Designing a minibinder for the Chlamydomonas SOUL heme-binding protein

The target was the SOUL heme-binding protein of Chlamydomonas.

Target sequence: MMLPNSNEADPIFPPYTVVSKNADYALRLYDVFPVVEMDYGRREEGYASLGSYFDGSNDAGEKFAYSQPVVMEYHPDGRKVMQMYVGARRGQEAAAASGAKPPPVSSLPAPSEPGVRLNVSGGELVAVAQFDGFITPTSAEAVRRRLAACLARDGLKTADTDGEGGRFRCSQYGAVYQLGPRLNELLLRVKL

Starting binder: GYSEAEKEEIKRLAKIEVVFTYSEDEGSPEEQAAKMSDAELLELAEILRHQLGEAFLELVKEVV

A model of the two together, with the target as the first chain:
């Protein structure tokens, strides 16, 4: 279905270089980049509180460019963390897409919502396996096992944080202007 | 404008998109979406605007 004409800018993405890629996974080297994040119980809590930061819920009232993906970090103790990339002030999306560096985390205004915090992500080699559809505990675990097996086949080791019984991350990409299938990613940090 | 039939189909598809975004339940997204009220659809479209976009929110506002 075609939407009405819109001036909405495209989302921005955290910076990385593809180191290698095969049919089963890609290896990405992520630059360091700032995020807002929080512990959450239900996803709508994270979306609401983190999303509000981009719309001005911070001590400067500044608005930021919407970004993708949203990352869900799952820990073995059951703790869940949602993260969103803060890559540009709103209106600077074209510069970010053209390679402008994200603002340093120290330059970002403090979040106003309880539980929302600034942090730094990236600076890591990450194995990435794509999957479509629905991110559930079952689908994520299946992809995690498949990716881990592929890494072992290829002589690569996960970092201790992301090893067996460790944390893992799922990236969720949204549709921008139309209803359609979703792109999801399973992320495991790789030891060099 | 959309016809009433078009509005109902748009709402159905939009509810599925919202479920895919926020739900962690193992059940069918279509079945979960069928339980979502129109008011819930609008509320969640507002909450999810950073992931689903402003164009999606405006579409939901038009049909709800």
């Amino acid at each position: 279905m075609m939407l009405p004409n819109s001036n909405e800018a495209d989302p921005i993405f955290p910076p990385y270089t593809v180191v290698s890629k095969n049919a089963d996974y890609a290896l990405r080297l992520y630059d360091v980049f700032p995020v807002v994040e929080m512990d959450y119980g239900r996803r709508e809590e994270g979306y609401a509180s983190l999303g509000s930061y981009f719309d001005g819920s911070n001590d400067a009232g500044e608005k930021f460019a919407y970004s993708q993906p949203v990352v869900m970090e799952y820990h073995p103790d059951g703790r869940k963390v949602m993260q969103m990339y803060v890559g540009a002030r709103r209106g600077q999306e074209a510069a970010a897409a053209s390679g402008a560096k994200p603002p340093p985390v120290s330059s970002l205004p403090a979040p106003s919502e309880p539980g929302v915090r600034l942090n730094v992500s990236g600076g890591e080699l990450v194995a990435v396996a794509q999957f479509d559809g629905f991110i559930t505990p079952t689908s994520a675990e299946a992809v995690r096992r498949r990716l881990a097996a592929c890494l072992a086949r290829d002589g690569l080791k996960t970092a201790d944080t992301d090893g067996e019984g460790g944390r893992f991350r799922c990236s969720q990409y949204g549709a921008v202007y139309q209803l359609g299938p979703r792109l999801n990613e399973l992320l495991l940090r790789v030891k060099l | 404008g959309y016809s009433e039939a078009e509005k109902e189909e748009i709402k159905r598809l939009a509810k599925i998109e919202v479920v895919f975004t926020y739900s962690e339940d193992e059940g069918s997204p279509e079945e979960q979406a069928a339980k979502m009220s129109d008011a819930e659809l609008l509320e969640l479209a507002e909450i999810l605007r950073h992931q689903l976009g402003e164009a999606f929110l405006e579409l939901v506002k038009e049909v709800v």

Every structure and outcome here was computed, and none rests on an experimental measurement.

The first step combined His50→Ile and Gln51→Trp in the binder's third helix and scored below the starting design. Ile50 kept the target's Tyr66 but exchanged Met84 for Gly51. Trp51 touched more of the target, yet lost the glutamine's hydrogen bonds to Gln68 and Gln172. The added bulk may not have repaid those bonds, although the two mutations could not be judged separately.

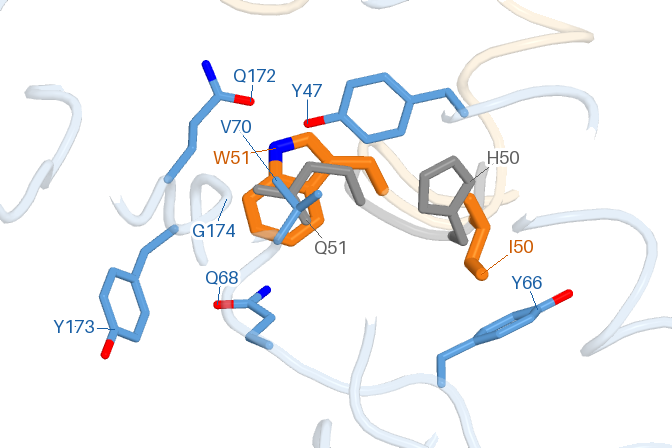
Gln51→Trp and His50→Ile near the target's Tyr47, Tyr66 and Gln172, with old side chains gray, new ones orange and target residues blue. Only one of the repeated predictions is pictured each time, with dashes for its possible hydrogen bonds; the text counts only contacts that most of the models share.

Lys61→Glu, in the fourth helix, was predicted to destabilize the complex greatly. No reliable binding mode emerged. Lys61 had made no lasting contact with the target, so the contacts left the cost of this charge reversal unexplained.

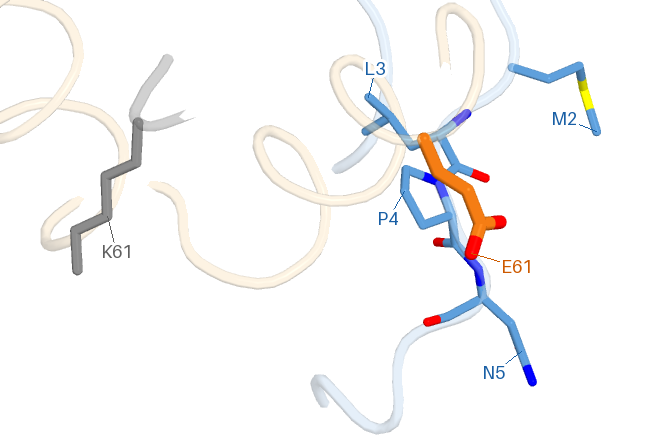
Lys61→Glu, laid onto the earlier pose, with the target's Met2, Leu3, Pro4 and Asn5.

With Glu17→Pro and Pro29→Ser, predicted affinity decreased sharply, and the binder could not be placed with confidence. Glu17, in the first helix, had held the target's Arg182 by a salt bridge and a backbone hydrogen bond, while Pro29, in the second, had rested on Phe134. Proline lacks both a charge and an amide hydrogen, making it a plausible culprit.

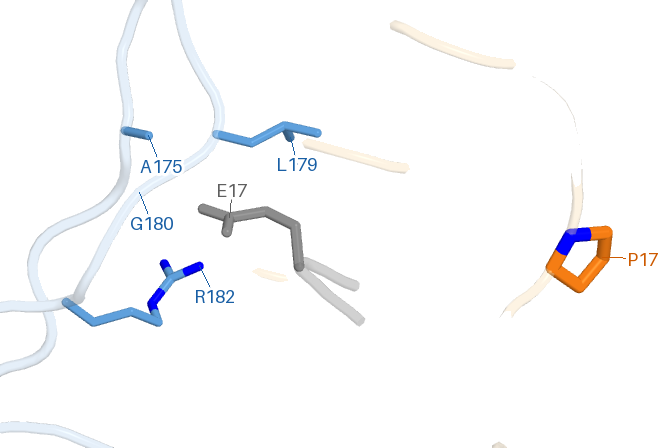
Glu17→Pro, laid onto the earlier pose, with the target's Leu179 and Arg182.

Tyr22→Phe with Leu48→Val was predicted to be beneficial, and this variant became the current lead. Tyr22, at the end of the first helix, had lain against the target's Glu44 alone; phenylalanine also reached Arg43 and Tyr47. Val48 preserved the leucine's contact with Tyr47. Shedding the hydroxyl may have let the ring settle against this target helix, though either mutation could have contributed.

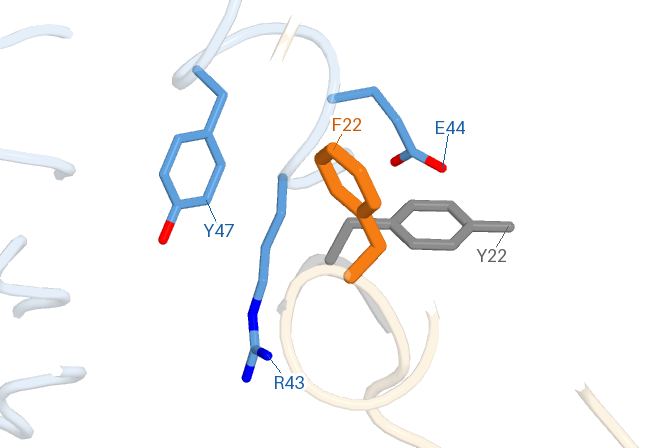
Tyr22→Phe beside the target's Arg43, Glu44 and Tyr47.

The next step, Thr21→Pro with Phe22→Leu, scored far below the current lead. It yielded no dependable pose. Thr21 had packed against the target's Tyr47 and formed hydrogen bonds to Arg43 and Gln172 through its backbone, as well as one to Arg182. Proline probably disrupted this network, while leucine removed the neighboring ring.

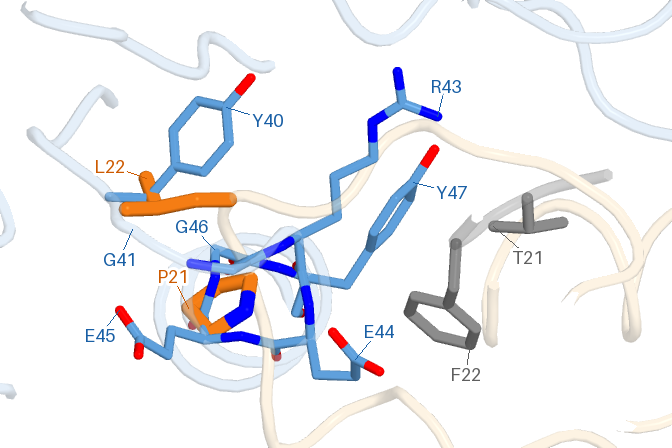
Thr21→Pro and Phe22→Leu, laid onto the earlier pose, with the target's Arg43, Glu44 and Tyr47.

Ala5→Glu, Phe20→Glu and His50→Val were together predicted to boost binding, and all three were carried forward. Position 5 stayed clear of the interface. Glu20 packed less widely than phenylalanine but kept the target's Phe134 and a backbone hydrogen bond to Gln172. Val50 gave up the histidine's hydrogen bonds to Ser67 and nestled among the target's Tyr47, Gly51, Tyr66 and Met84. A compact nonpolar group may suit that largely hydrophobic patch, but its share of the gain was unknown.

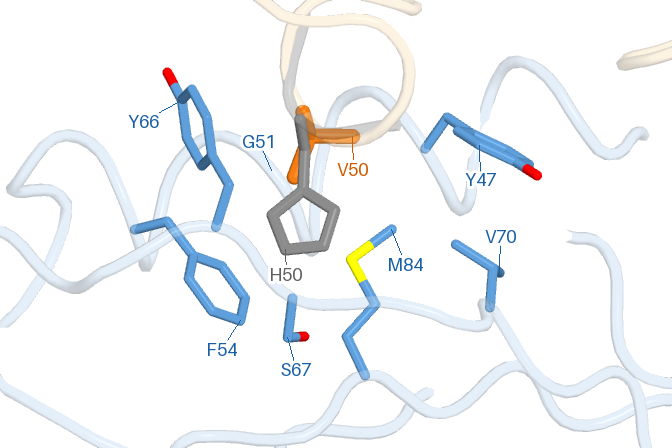
His50→Val among the target's Tyr47, Gly51, Tyr66, Ser67 and Met84.

Gln51→Phe was predicted to stabilize the complex and joined the current lead. The glutamine had hydrogen-bonded to the target's Tyr47, Arg182 and Gln172. Phenylalanine surrendered those bonds, kept the backbone bond to Gln68, and packed against Tyr47, Gln68, Val70 and the Gln172 to Gly174 stretch. Filling this pocket with a nonpolar group apparently outweighed the polar contacts.

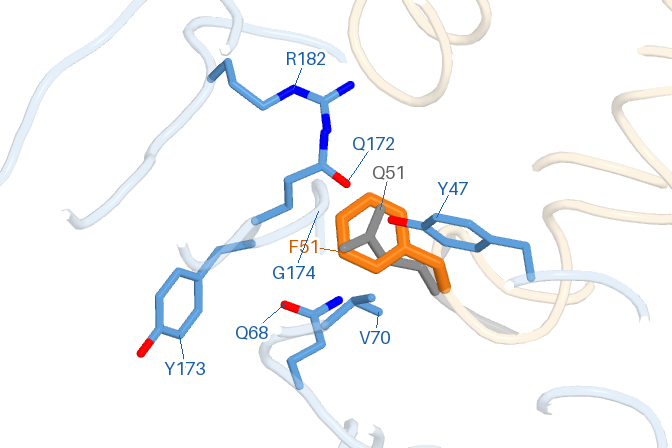
Gln51→Phe among the target's Tyr47, Gln68, Val70 and Gln172 to Gly174.

Glu17→Asp, Gln32→His and Phe51→Val were jointly predicted to be strongly deleterious. Asp17 lost the salt bridge to the target's Arg182 and the contact with Leu179. Val51 packed only against Tyr47 and Val70. His32, in the second helix, leaned more firmly on Phe134, but this seemingly could not offset two shortened side chains.

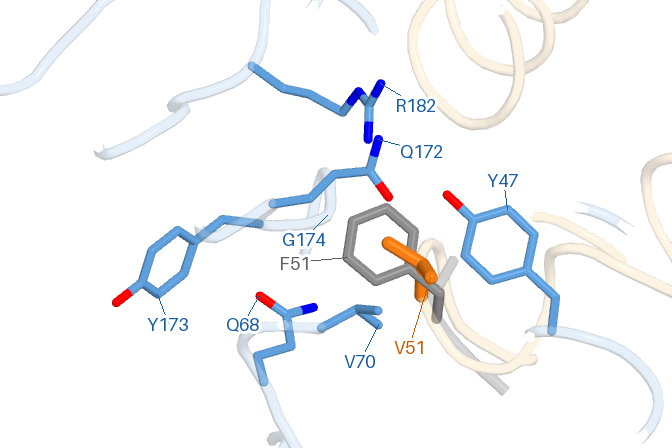
Phe51→Val with the target's Tyr47, Val70 and Gln172 to Gly174.

Phe51→Trp alone scored far below the current lead. The larger ring retained the pocket's packing partners and added the target's Arg182, but the backbone hydrogen bond to Gln68 disappeared, as it had with the earlier tryptophan. The binder's Val50 also lost contact with Phe54 and Met84, suggesting that an oversized ring displaced the helix.

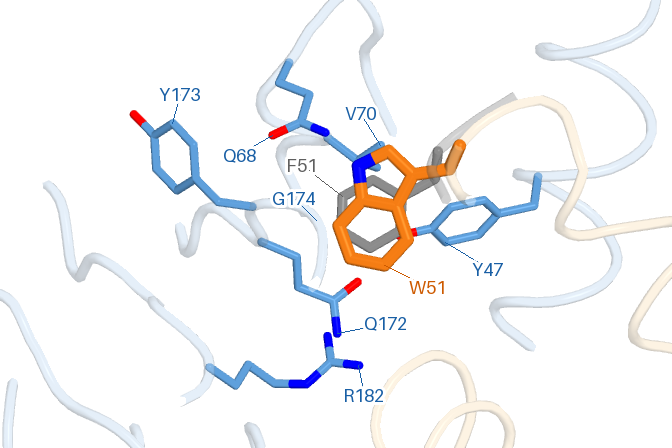
Phe51→Trp with the target's Tyr47, Gln68, Val70 and Arg182.

Predicted affinity decreased steeply with Glu24→Asp and Phe51→Gln. Asp24, in the loop after the first helix, kept salt bridges to the target's Arg43 and Lys80 but lost a hydrogen bond to Tyr74 and packing against Arg43. Gln51 regained its polar contacts at the expense of packing, consistent with the pocket's apparent preference for phenylalanine.

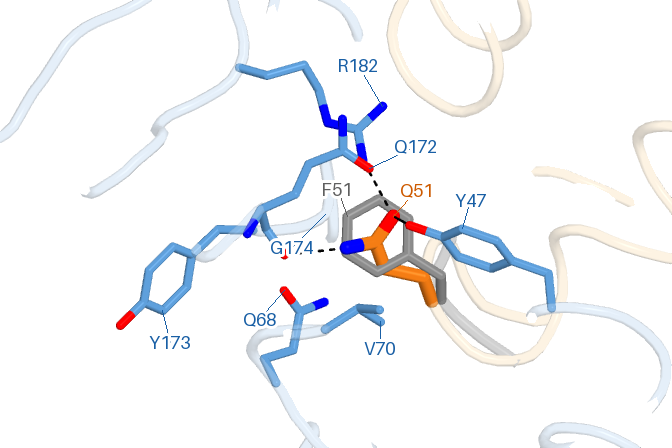
Phe51→Gln with the target's Tyr47, Val70, Gln172 and Arg182.

Arg49→Asn, Val50→Ala and Ala55→Val were predicted to diminish binding greatly. Arg49 had paired with the target's Asp55 and lain against Tyr66; asparagine held neither. Ala50 kept Tyr66 but lost Gly51, Phe54 and Met84. Val55 gained Tyr177 and lost a backbone hydrogen bond to Glu8. Any of these losses could have mattered.

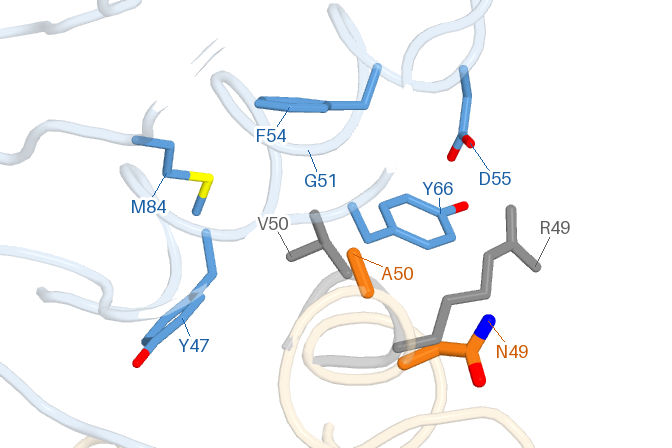
Val50→Ala and Arg49→Asn with the target's Phe54, Asp55, Tyr66 and Met84.

Phe51→Ile was predicted to be roughly neutral, and phenylalanine stayed. Isoleucine reproduced the ring's packing partners and the backbone bond to the target's Gln68, although the binder's Glu17 and Glu20 lost backbone hydrogen bonds. The pocket thus seemed to need adequate nonpolar bulk more than aromaticity.

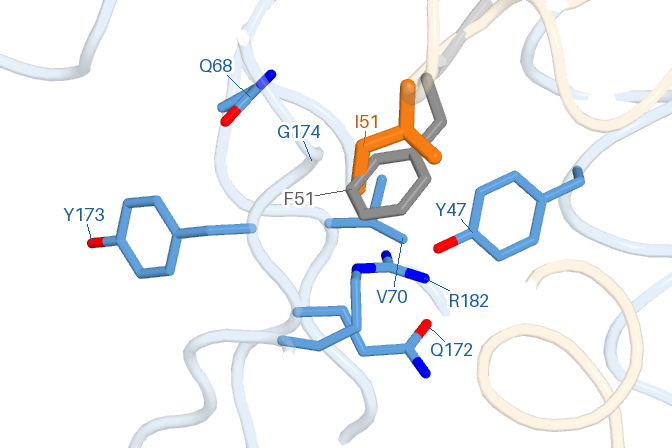
Phe51→Ile among the target's Tyr47, Gln68, Val70 and Gln172 to Gly174.

On its own, Glu17→Asp was predicted to destabilize the complex severely. Aspartate kept both interactions with the target's Arg182 but no longer touched Leu179. The binder's Thr21 and Ser23 lost backbone hydrogen bonds to Gln172 and Arg43, respectively. Charge was evidently insufficient; the glutamate's extra methylene may have kept this segment aligned.

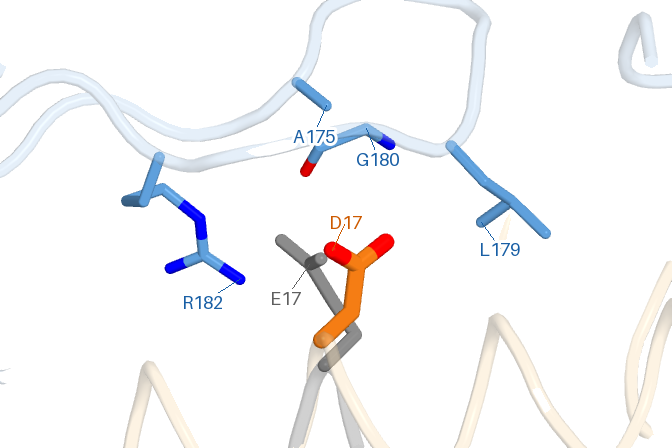
Glu17→Asp beside the target's Leu179 and Arg182.

Phe22→Arg, Leu44→His and Phe51→Tyr scored far below the current lead. Their binding mode remained uncertain. Arginine introduced a positive charge where the ring had lain against the target's Arg43, and tyrosine added a hydroxyl to the pocket-filling side chain. Leu44 had only grazed the target's Glu44. No single cause could be identified.

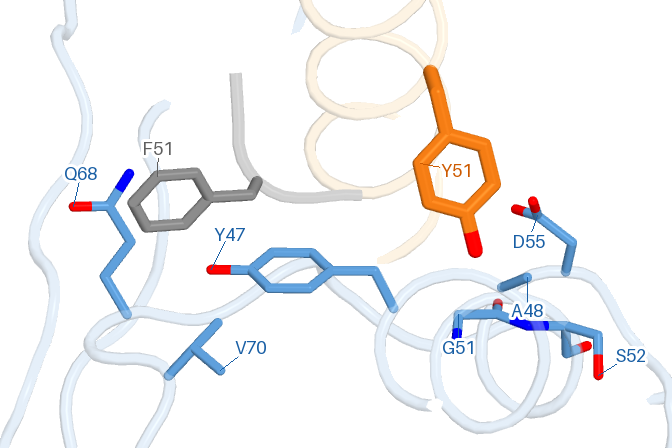
Phe51→Tyr, laid onto the earlier pose, with the target's Tyr47, Gln68 and Val70.

Glu26→Asp with Phe51→Pro was predicted to be highly deleterious. In the loop, Asp26 kept hydrogen bonds to the target's Thr136 and Thr138 but lost one to the Thr138 backbone. Pro51 retained the backbone bond to Gln68 yet packed only against Tyr47, so a mostly vacant pocket was the likelier cause.

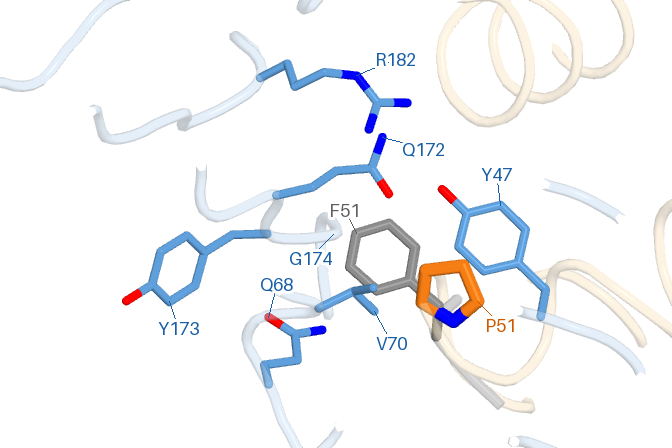
Phe51→Pro with the target's Tyr47, Gln68, Val70 and Gln172 to Gly174.

The best design carried Ala5→Glu, Phe20→Glu, Tyr22→Phe, Leu48→Val, His50→Val and Gln51→Phe. It scored far above the starting binder, with a confidently modelled interface.

Final binder: GYSEEEKEEIKRLAKIEVVETFSEDEGSPEEQAAKMSDAELLELAEIVRVFLGEAFLELVKEVV

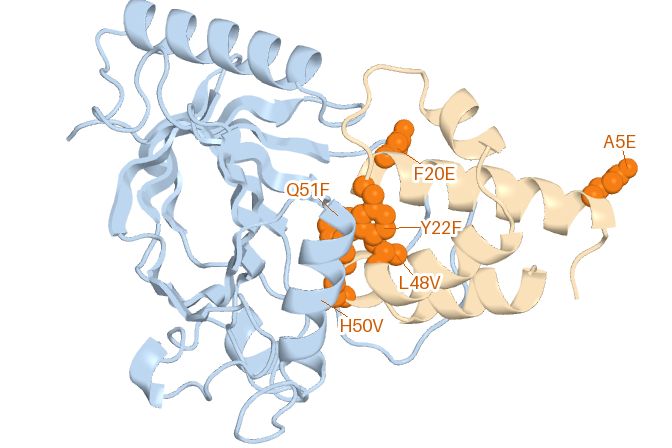
The final complex, with the target pale blue, the binder pale orange and side chains that differ from the start as orange spheres.

For this target, the predictions favored nonpolar packing around its Tyr47, flanked by polar anchors. Binder position 51 did best with phenylalanine or isoleucine, filling the pocket while keeping the backbone bond to Gln68. Position 17 favored glutamate, long enough to engage both Arg182 and Leu179 of the target. On evidence from combined mutations, the predictions also favored Phe22 against the target's Arg43 and Glu44, Val50 against Tyr66 and Met84, and Thr21 for its hydrogen bonds. The same qualified support applied to Glu24 near the target's Arg43 and Lys80, Glu26 near Thr136 and Thr138, and Arg49 opposite Asp55. The predictions disfavored tryptophan and small or polar residues at position 51, shortened acidic anchors, prolines within the interface, and glutamate in place of the binder's Lys61.